Client: The target is octanoyltransferase from Actinomycetes: MITSVQIVSLLDRGLVDYTQVDTLQRSTHEAVLAGGEDTIIVSQFTPTWTAGRHTKPEDIPSTTIPVIRTDRAGSATWHGPGQVVVYPVVRLREPVDLVQWIRAVEASVIDTVREVWELPVHRVEGRAGVWLTEEGRRDRKICAIGLKVARGATLHGIALNVDIDPVHAFEGIIPCGLTDADVTSLSWEGVATTVHDAASELLPRMVERISPCLATTPASVSYTTRSPL

The starting nanobody is: EVQLVESGGGLVQPGGSLRLSCAASGFTFSDFVMSWVRQAPGKGLEWIGEINTGGTTKYNPSLKSLVTISRDNSKNTLYLQMNSLRAEDTATYYCTASIPTKRPGDPPADYWGQGTTVTVSS

Predicted complex (target, then binder):
């Protein structure tokens, strides 16, 4: 039997609404649980704050940009122009190994950033996300990670900062519950690329890294453009 | 297989009490931070509280006087005791498990149960 991972990229639609894509993610999760293809959803959102389930009351933002409470892991984070968001909605091999899943997702981003753009990113023990560190500077996060596993299939994923506007993104809020760290992007680290091109580099590496975690090992990748509604 | 199975929900009168259980399997229960989260019909998620690997609890300030969280590592079971229930406590109650981190509020992933429904109605 030939199996595939379906890529549903919404990037050609420009900026999309977070809530509409969250609805698509939920219906995709049900389809995967019912035996449908493992699916990776790719989006760039209109400006939105999300408050993950670990958000402390004091970290809930006071802003004119919408704040949406969500069930992903982690604290408050920002989404908007210049950030590619990737949701691997997949069925995991049993017995489910949450650490293996987290490490596979992290590795996919780390491989991409190191191999394509030669930035020495890494994970930091005890902190979610993909980071740059430098002596004499605070750690700076280039990719946020927040995941959920329910009924053996996954929700949420990663947000990679490609060409974000840091003045707009960090106005008055503590990203991901961190008070001693900065956020960065590919552009701030000297890399000129687009959200579309960054996604095209990341997706093959993500499929490769997550494949050992999947209930069914994919033989191919297929691309589908879908309406958010 | 990792499972979190909530039970003990149902219909209860205002002013009543209810104890929810969450049976865990497929992982080393004592290594996880366990939490309760609820969602009322048409509302967003509300964190109730958590209990860490050492047994220390932390609660949503708005619910602190109404709830008690405990765990029994020998039975792989998490508990939520709720007292003085009101109509606004009607919700689906979820059990979650998170890997401990060095920094609170920073777990990268969670397991979730399917939930158990509590209805507070006269």
């Amino acid at each position: 039997m030939i199996t595939s991972v379906q890529i549903v990229s919404l990037l050609d639609r420009g900026l999309v609404d977070y809530t509409q894509v969250d609805t698509l993610q939920r219906s995709t999760h049900e389809a995967v649980l019912a035996g449908g293809e493992d699916t990776i959803i790719v989006s760039q959102f209109t400006p939105t704050w999300t408050a993950g389930r670990h958000t402390k009351p004091e970290d809930i933002p006071s802003t004119t940009i919408p704040v949406i409470r969500t069930d992903r892991a982690g604290s408050a984070t920002w989404h908007g122009p210049g950030q590619v968001v990737v949701y691997p909605v997949v069925r995991l091999r049993e017995p489910v190994d949450l650490v293996q899943w987290i490490r596979a997702v992290e590795a996919s981003v780390i491989d991409t950033v190191r191999e394509v753009w030669e930035l020495p990113v890494h994970r930091v023990e005890g902190r979610a996300g993909v980071w740059l560190t430098e002596e004499g500077r605070r750690d700076r996060k280039i990719c946020a990670i927040g995941l959920k596993v329910a009924r053996g299939a996954t929700l949420h994923g990663i947000a990679l900062n490609v060409d974000i506007d840091p003045v707009h993104a960090f106005e008055g809020i503590i990203p991901c519950g961190l008070t001693d760290a900065d956020v960065t992007s590919l552009s701030w680290e000297g890399v000129a690329t687009t959200v579309h091109d960054a996604a095209s580099e990341l997706l093959p590496r993500m499929v490769e890294r997550i494949s050992p975690c999947l209930a069914t090992t994919p033989a191919s990748v297929s691309y589908t453009t879908r309406s958010p509604l | 297989e990792v499972q979190l199975v909530e039970s003990g929900g149902g219909l209860v009168q205002p002013g009543g009490s209810l104890r929810l259980s969450c049976a865990a399997s497929g992982f080393t229960f004592s290594d996880f931070v366990m939490s309760w989260v609820r969602q009322a019909p048409g509302k967003g998620l509300e964190w109730i509280g958590e209990i860490n690997t050492g047994g220390t609890t932390k609660y949503n300030p708005s619910l602190k006087s109404l709830v008690t969280i405990s765990r029994d590592n020998s039975k792989n079971t998490l508990y939520l005791q709720m007292n003085s229930l009101r109509a606004e406590d009607t919700a689906t109650y979820y059990c979650t498990a998170s890997i401990p981190t060095k920094r609170p509020g920073d777990p990268p992933a969670d397991y979730w149960g399917q939930g158990t429904t509590v209805t507070v109605s006269s």

Consultant: All structures and binding outcomes here are computed predictions, not laboratory measurements.

Client: What happens with P to F at position 107 and D to M at position 110 in the binder's CDR3?

Consultant: P107 touches target H54 and G74. D110 forms a salt bridge with target R53, touches A73, and hydrogen-bonds to H54 and the backbones of L147 and V149. Computed binding goes down sharply. No reliable pose emerges; losing the salt bridge may contribute, but either replacement could be responsible.

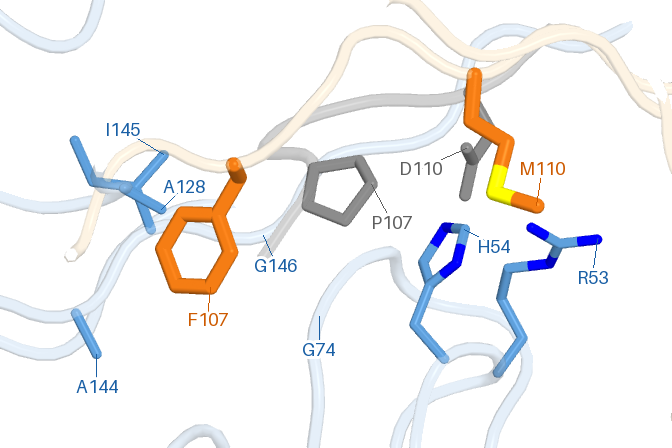
Replacements F107 and M110 are overlaid on the earlier pose near target R53, H54 and G74, with old side chains gray, new ones orange and target residues blue. In every panel, a dashed line is a polar contact in that particular model; the text follows the consensus of the predictions, so the two can differ.

Client: And R to G at position 103 with D to G at position 106?

Consultant: Binder R103 pairs with target D180 but sits near the positive R127, while D106 hydrogen-bonds to the backbone of target A128. Computed binding goes far down, leaving the placement uncertain. Two glycines may loosen the loop too much.

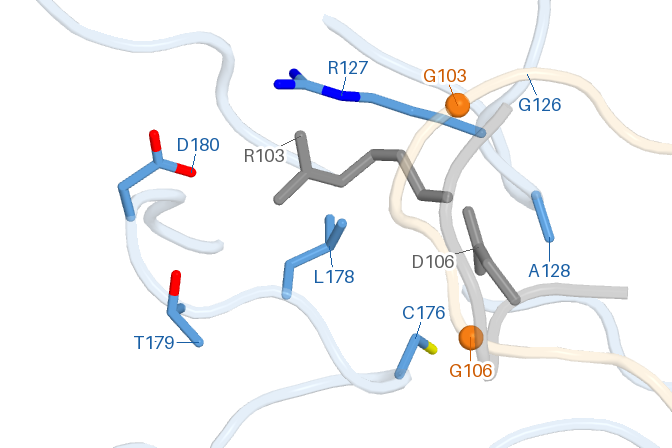
Replacements G103 and G106 are shown near target R127, A128 and D180.

Client: What about A to W at position 109?

Consultant: A109 nestles against target L98, I102 and L147. This variant sends computed binding steeply down. It has no dependable pose, probably because tryptophan overfills that hydrophobic space.

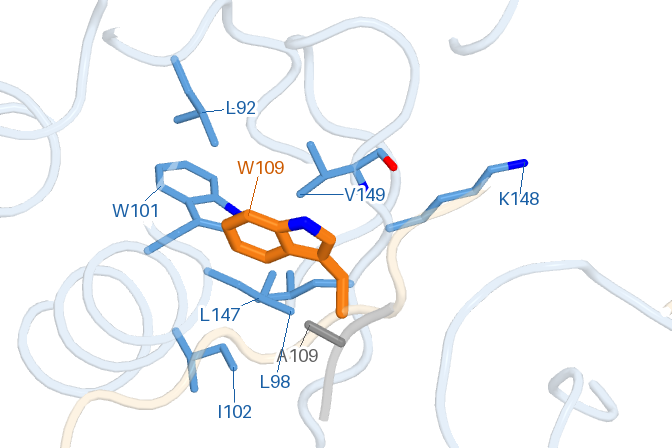
Replacement W109 is overlaid on the earlier pose among target L98, I102 and L147.

Client: S to T at position 35, with D to G at position 110?

Consultant: S35, in CDR1, only grazes target R53, the salt-bridge partner of D110. Computed binding goes down heavily. The new contacts are uncertain, though glycine cannot supply that charge pair.

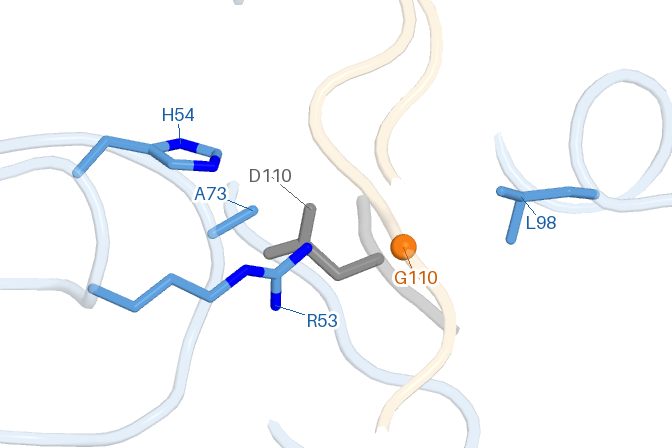
Replacement G110 is shown near target R53, H54 and A73.

Client: I to D at position 99, with Y to W at position 111?

Consultant: Both original residues touch target L98. Y111 also contacts target V96 and V149 and hydrogen-bonds to the backbones of V96 and L98. Computed binding goes down greatly, without a settled pose. Charge or extra bulk may suit this nonpolar patch poorly.

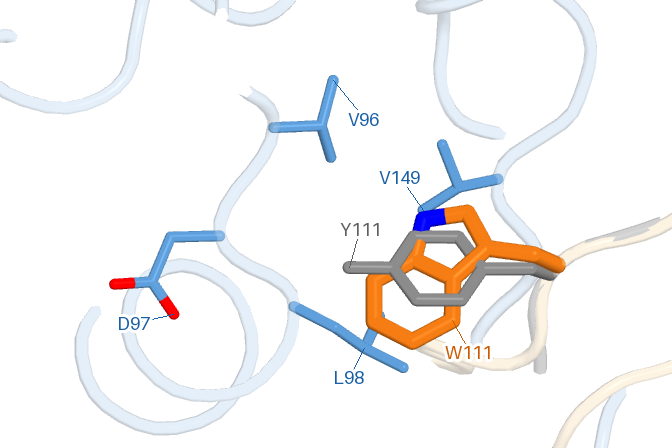
Replacement W111 is overlaid on the earlier pose beside target V96, L98 and V149.

Client: R to L at position 103, with D to I at position 110?

Consultant: The original residues form salt bridges with target D180 and R53, respectively. Computed binding goes far down. The binder cannot be placed reliably, perhaps because isoleucine offers target R53 no countercharge.

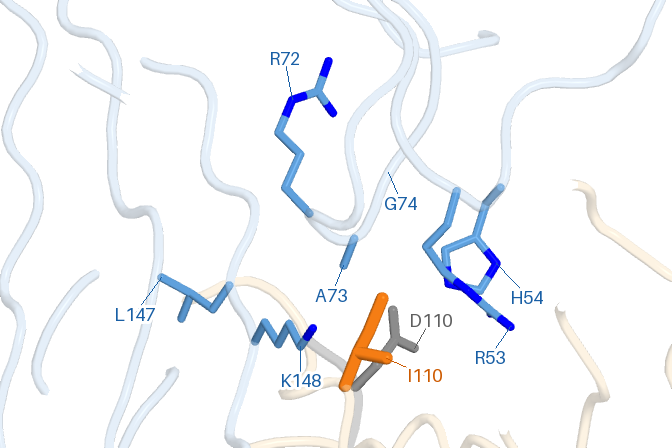
Replacement I110 is overlaid on the earlier pose near target R53 and H54.

Client: How does P to V at position 108 fare?

Consultant: P108 rests against target I102 and shares a backbone hydrogen bond with L147. Computed binding goes down. Valine keeps both contacts and adds target A128, so the contacts do not explain the decline.

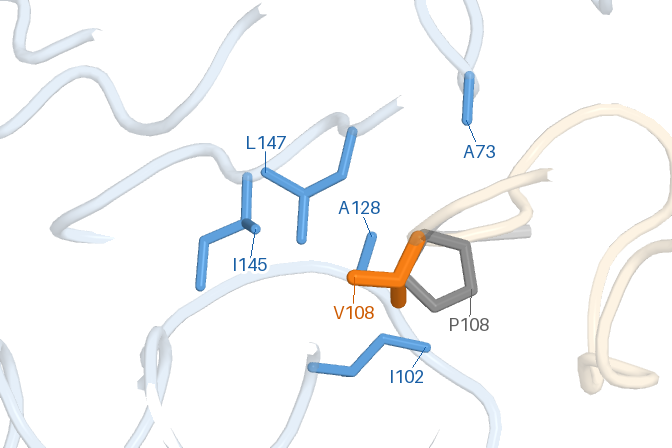
Replacement V108 is shown with target I102, A128 and L147.

Client: S to G at position 98, with D to E at position 110?

Consultant: Binder S98 brushes target R53 and H54, which D110 engages directly. Computed binding is essentially unchanged, and the parent sequence stays. G98 makes no steady contact. E110 loses the backbone bond to target L147 but retains the bonds to R53 and H54, suggesting that either acid can serve.

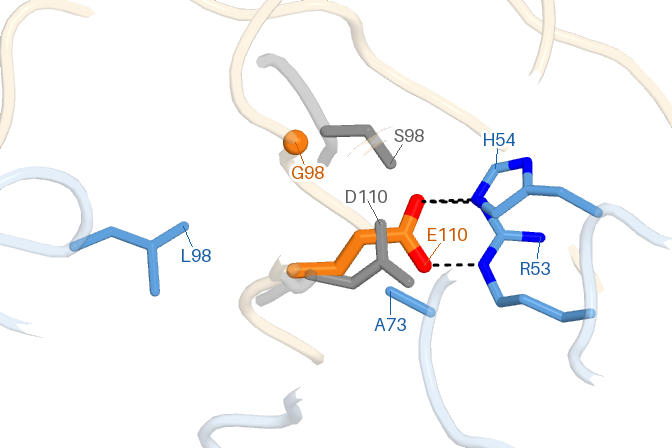
Replacements G98 and E110 are shown near target R53 and H54.

Client: A to L at position 109, with Y to F at position 111?

Consultant: A109 and Y111 share the hydrophobic patch around target L98. Here computed binding goes down. L109 trades target I102 for W101, F111 loses the tyrosine's hydrogen bonds, and binder I99 leaves target L98. Crowding could be the cause, though neither replacement is isolated.

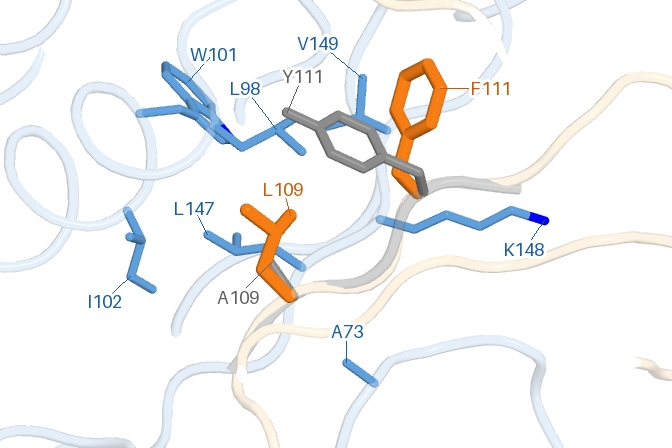
Replacements L109 and F111 are shown with target L98, W101 and V149.

Client: D to E at position 106, with A to S at position 109?

Consultant: D106 bonds to the backbone of target A128, and A109 meets target L98, I102 and L147. Computed binding goes down sharply, with no trustworthy pose. The longer acid may fit badly, or serine may be too polar.

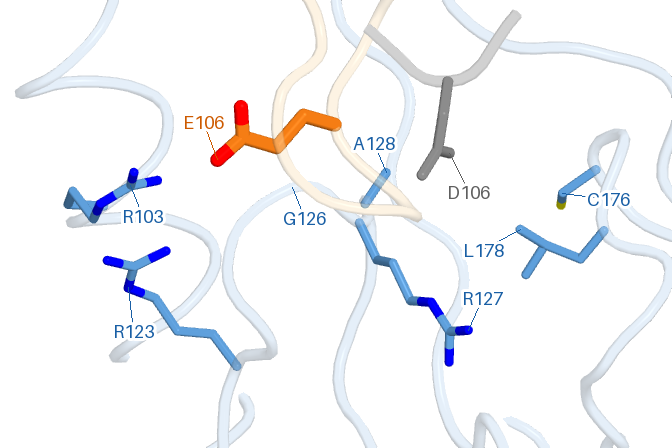
Replacement E106 is overlaid on the earlier pose near target R127 and A128.

Client: What about R to N at position 103?

Consultant: Binder R103 pairs with target D180 while lying close to R127. Computed binding goes up, and this variant becomes the parent sequence. N103 has no lasting target contact, so relief of charge repulsion plausibly outweighs the lost salt bridge.

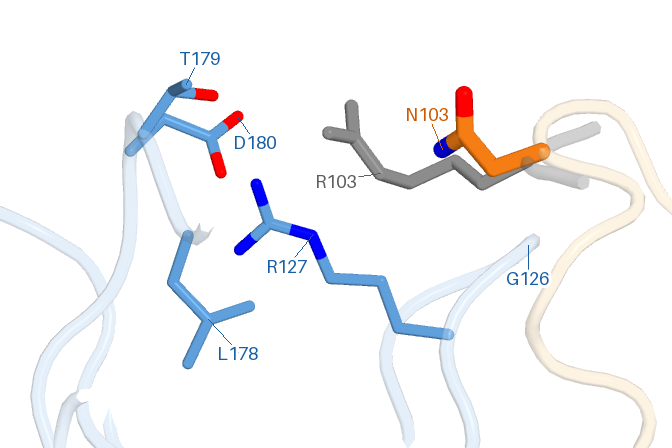
Replacement N103 is shown near target R127 and D180.

Client: P to S at position 107, with P to A at position 108?

Consultant: The prolines touch target H54 and I102 and make backbone bonds to G74 and L147. Computed binding goes up, so both replacements join the parent sequence. Those contacts persist, and A108 reaches target A128. D106 gains a salt bridge with target R127 and a backbone-to-backbone bond with A128. Removing the rigid rings may let the loop settle more closely.

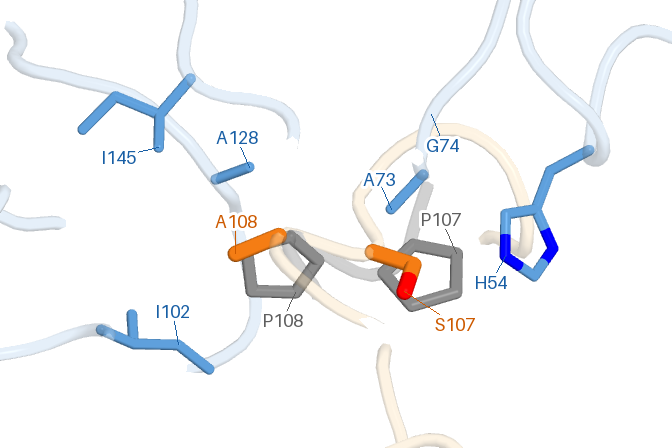
Replacements S107 and A108 are shown with target H54, G74, I102 and A128.

Client: S to V at position 107, with Y to S at position 111?

Consultant: S107 contacts target H54 and G74, while Y111 lies against target V96, L98 and V149. With this pair computed binding goes up, giving a new parent sequence. V107 keeps the same partners. S111 makes little contact, but framework Q3 now touches target V96 and hydrogen-bonds to its backbone. Either that compensation or better packing by valine could explain the gain.

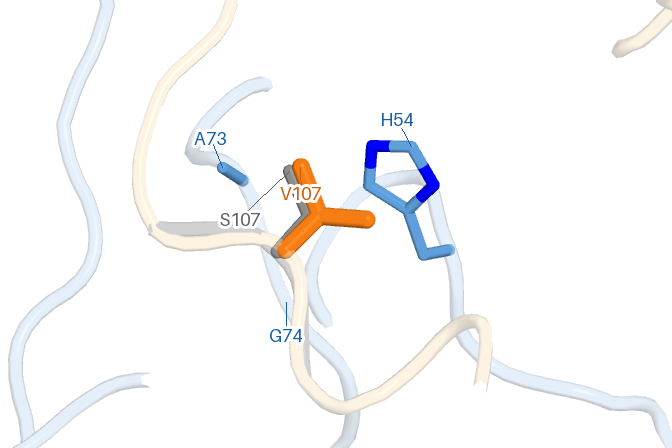
Replacement V107 is shown beside target H54, A73 and G74.

Client: And D to N at position 106?

Consultant: D106 holds the salt bridge to target R127 and a backbone bond to A128. Computed binding goes down steeply. N106 keeps that backbone bond and adds a hydrogen bond to target G126, but loses the salt bridge. Since the shapes are similar, the charge is probably what matters.

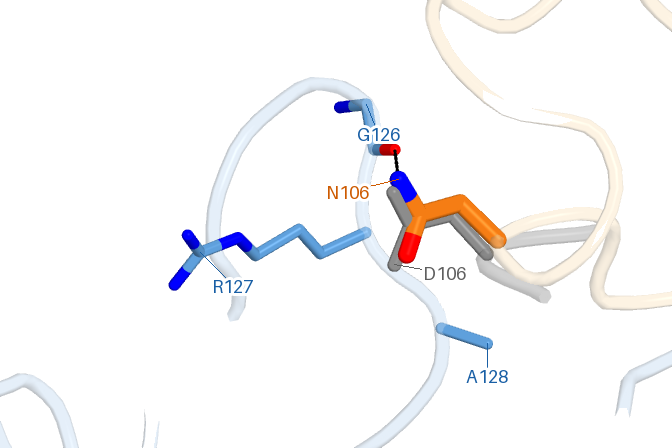
Replacement N106 is shown with target G126, R127 and A128.

Client: G to L at position 105, with A to F at position 109?

Consultant: G105 skims target G74, S75 and C176; A109 sits against target L98, I102 and L147. Computed binding goes far down, and no convincing pose remains. Either larger side chain may lack room.

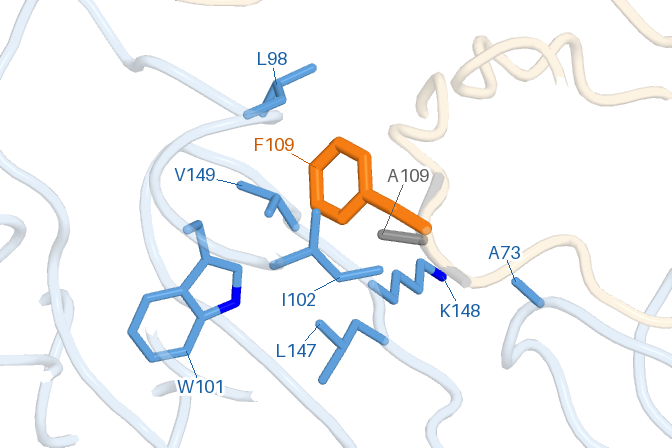
Replacement F109 is shown among target L98, I102 and L147.

Client: A to L at position 109, with D to T at position 110?

Consultant: A109 occupies that same hydrophobic space, and D110 bonds to target R53, H54, L147 and V149. Computed binding goes down greatly. L109 adds target W101 and V149, but T110 keeps only the V149 bond of those four, and binder Q3 leaves target V96. Extra packing apparently cannot offset the lost polar bonds.

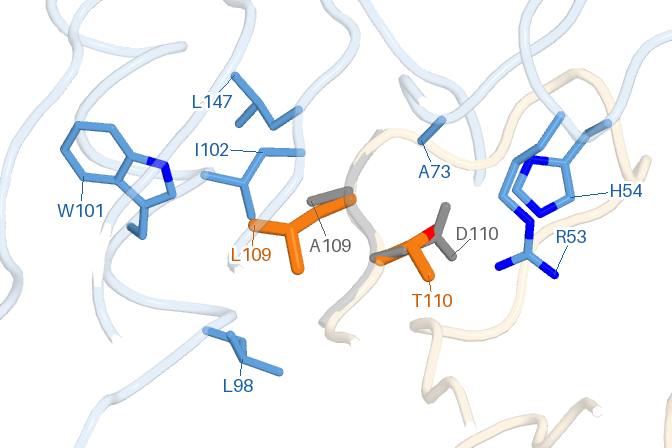
Replacements L109 and T110 are shown with target R53, H54, W101 and L147.

Client: K to L at position 102, with S to D at position 111?

Consultant: Binder K102 lightly touches target G126, as S111 does target L98 and V149. Computed binding goes down sharply. L102 gains a backbone bond to target G126, and D111 touches target V149. However, Q3 loses its hydrogen bond, and A108 and D110 lose packing against target I102 and R53, respectively. An acid beside the nonpolar patch may displace the loop, though L102 could also contribute.

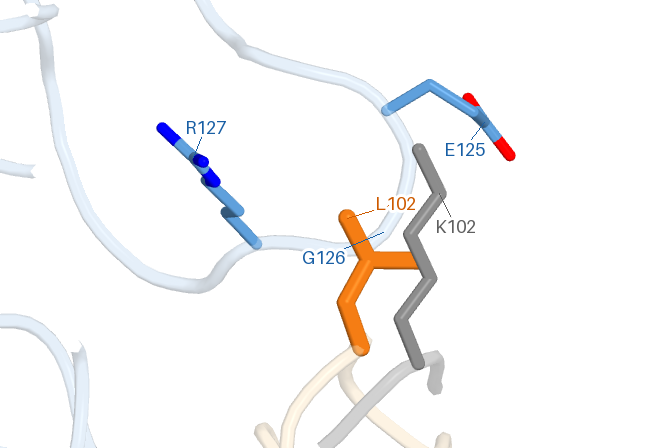
Replacement L102 is shown near target E125, G126 and R127.

Client: Which design comes out best overall?

Consultant: The variant carrying N103, V107, A108 and S111 has a confidently modelled interface and computed binding far above the start: EVQLVESGGGLVQPGGSLRLSCAASGFTFSDFVMSWVRQAPGKGLEWIGEINTGGTTKYNPSLKSLVTISRDNSKNTLYLQMNSLRAEDTATYYCTASIPTKNPGDVAADSWGQGTTVTVSS

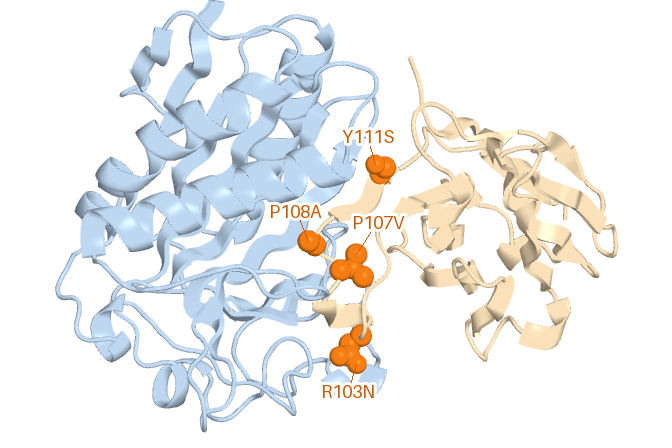
The final complex shows the target in pale blue and the binder in pale orange, with side chains changed from the start as orange spheres.

Client: What does this target want from a binder?

Consultant: The predictions favor an interface carried by binder positions 106 to 110 and framework W112, with backbone bonds to target G74, A128, L147 and V149. They favor aspartate at 106 facing target R127, and an acid at 110 facing target R53 and H54. Between these, the best design has valine at 107 and small alanines at 108 and 109. Neutral asparagine suits 103, and serine works at 111 with Q3 reaching target V96.

The predictions argue against neutralizing 106, valine at 108 and bulk at 109. Removing the acid at 110 or adding one at 99 or 111 also looks unfavorable, although that evidence comes only from paired replacements.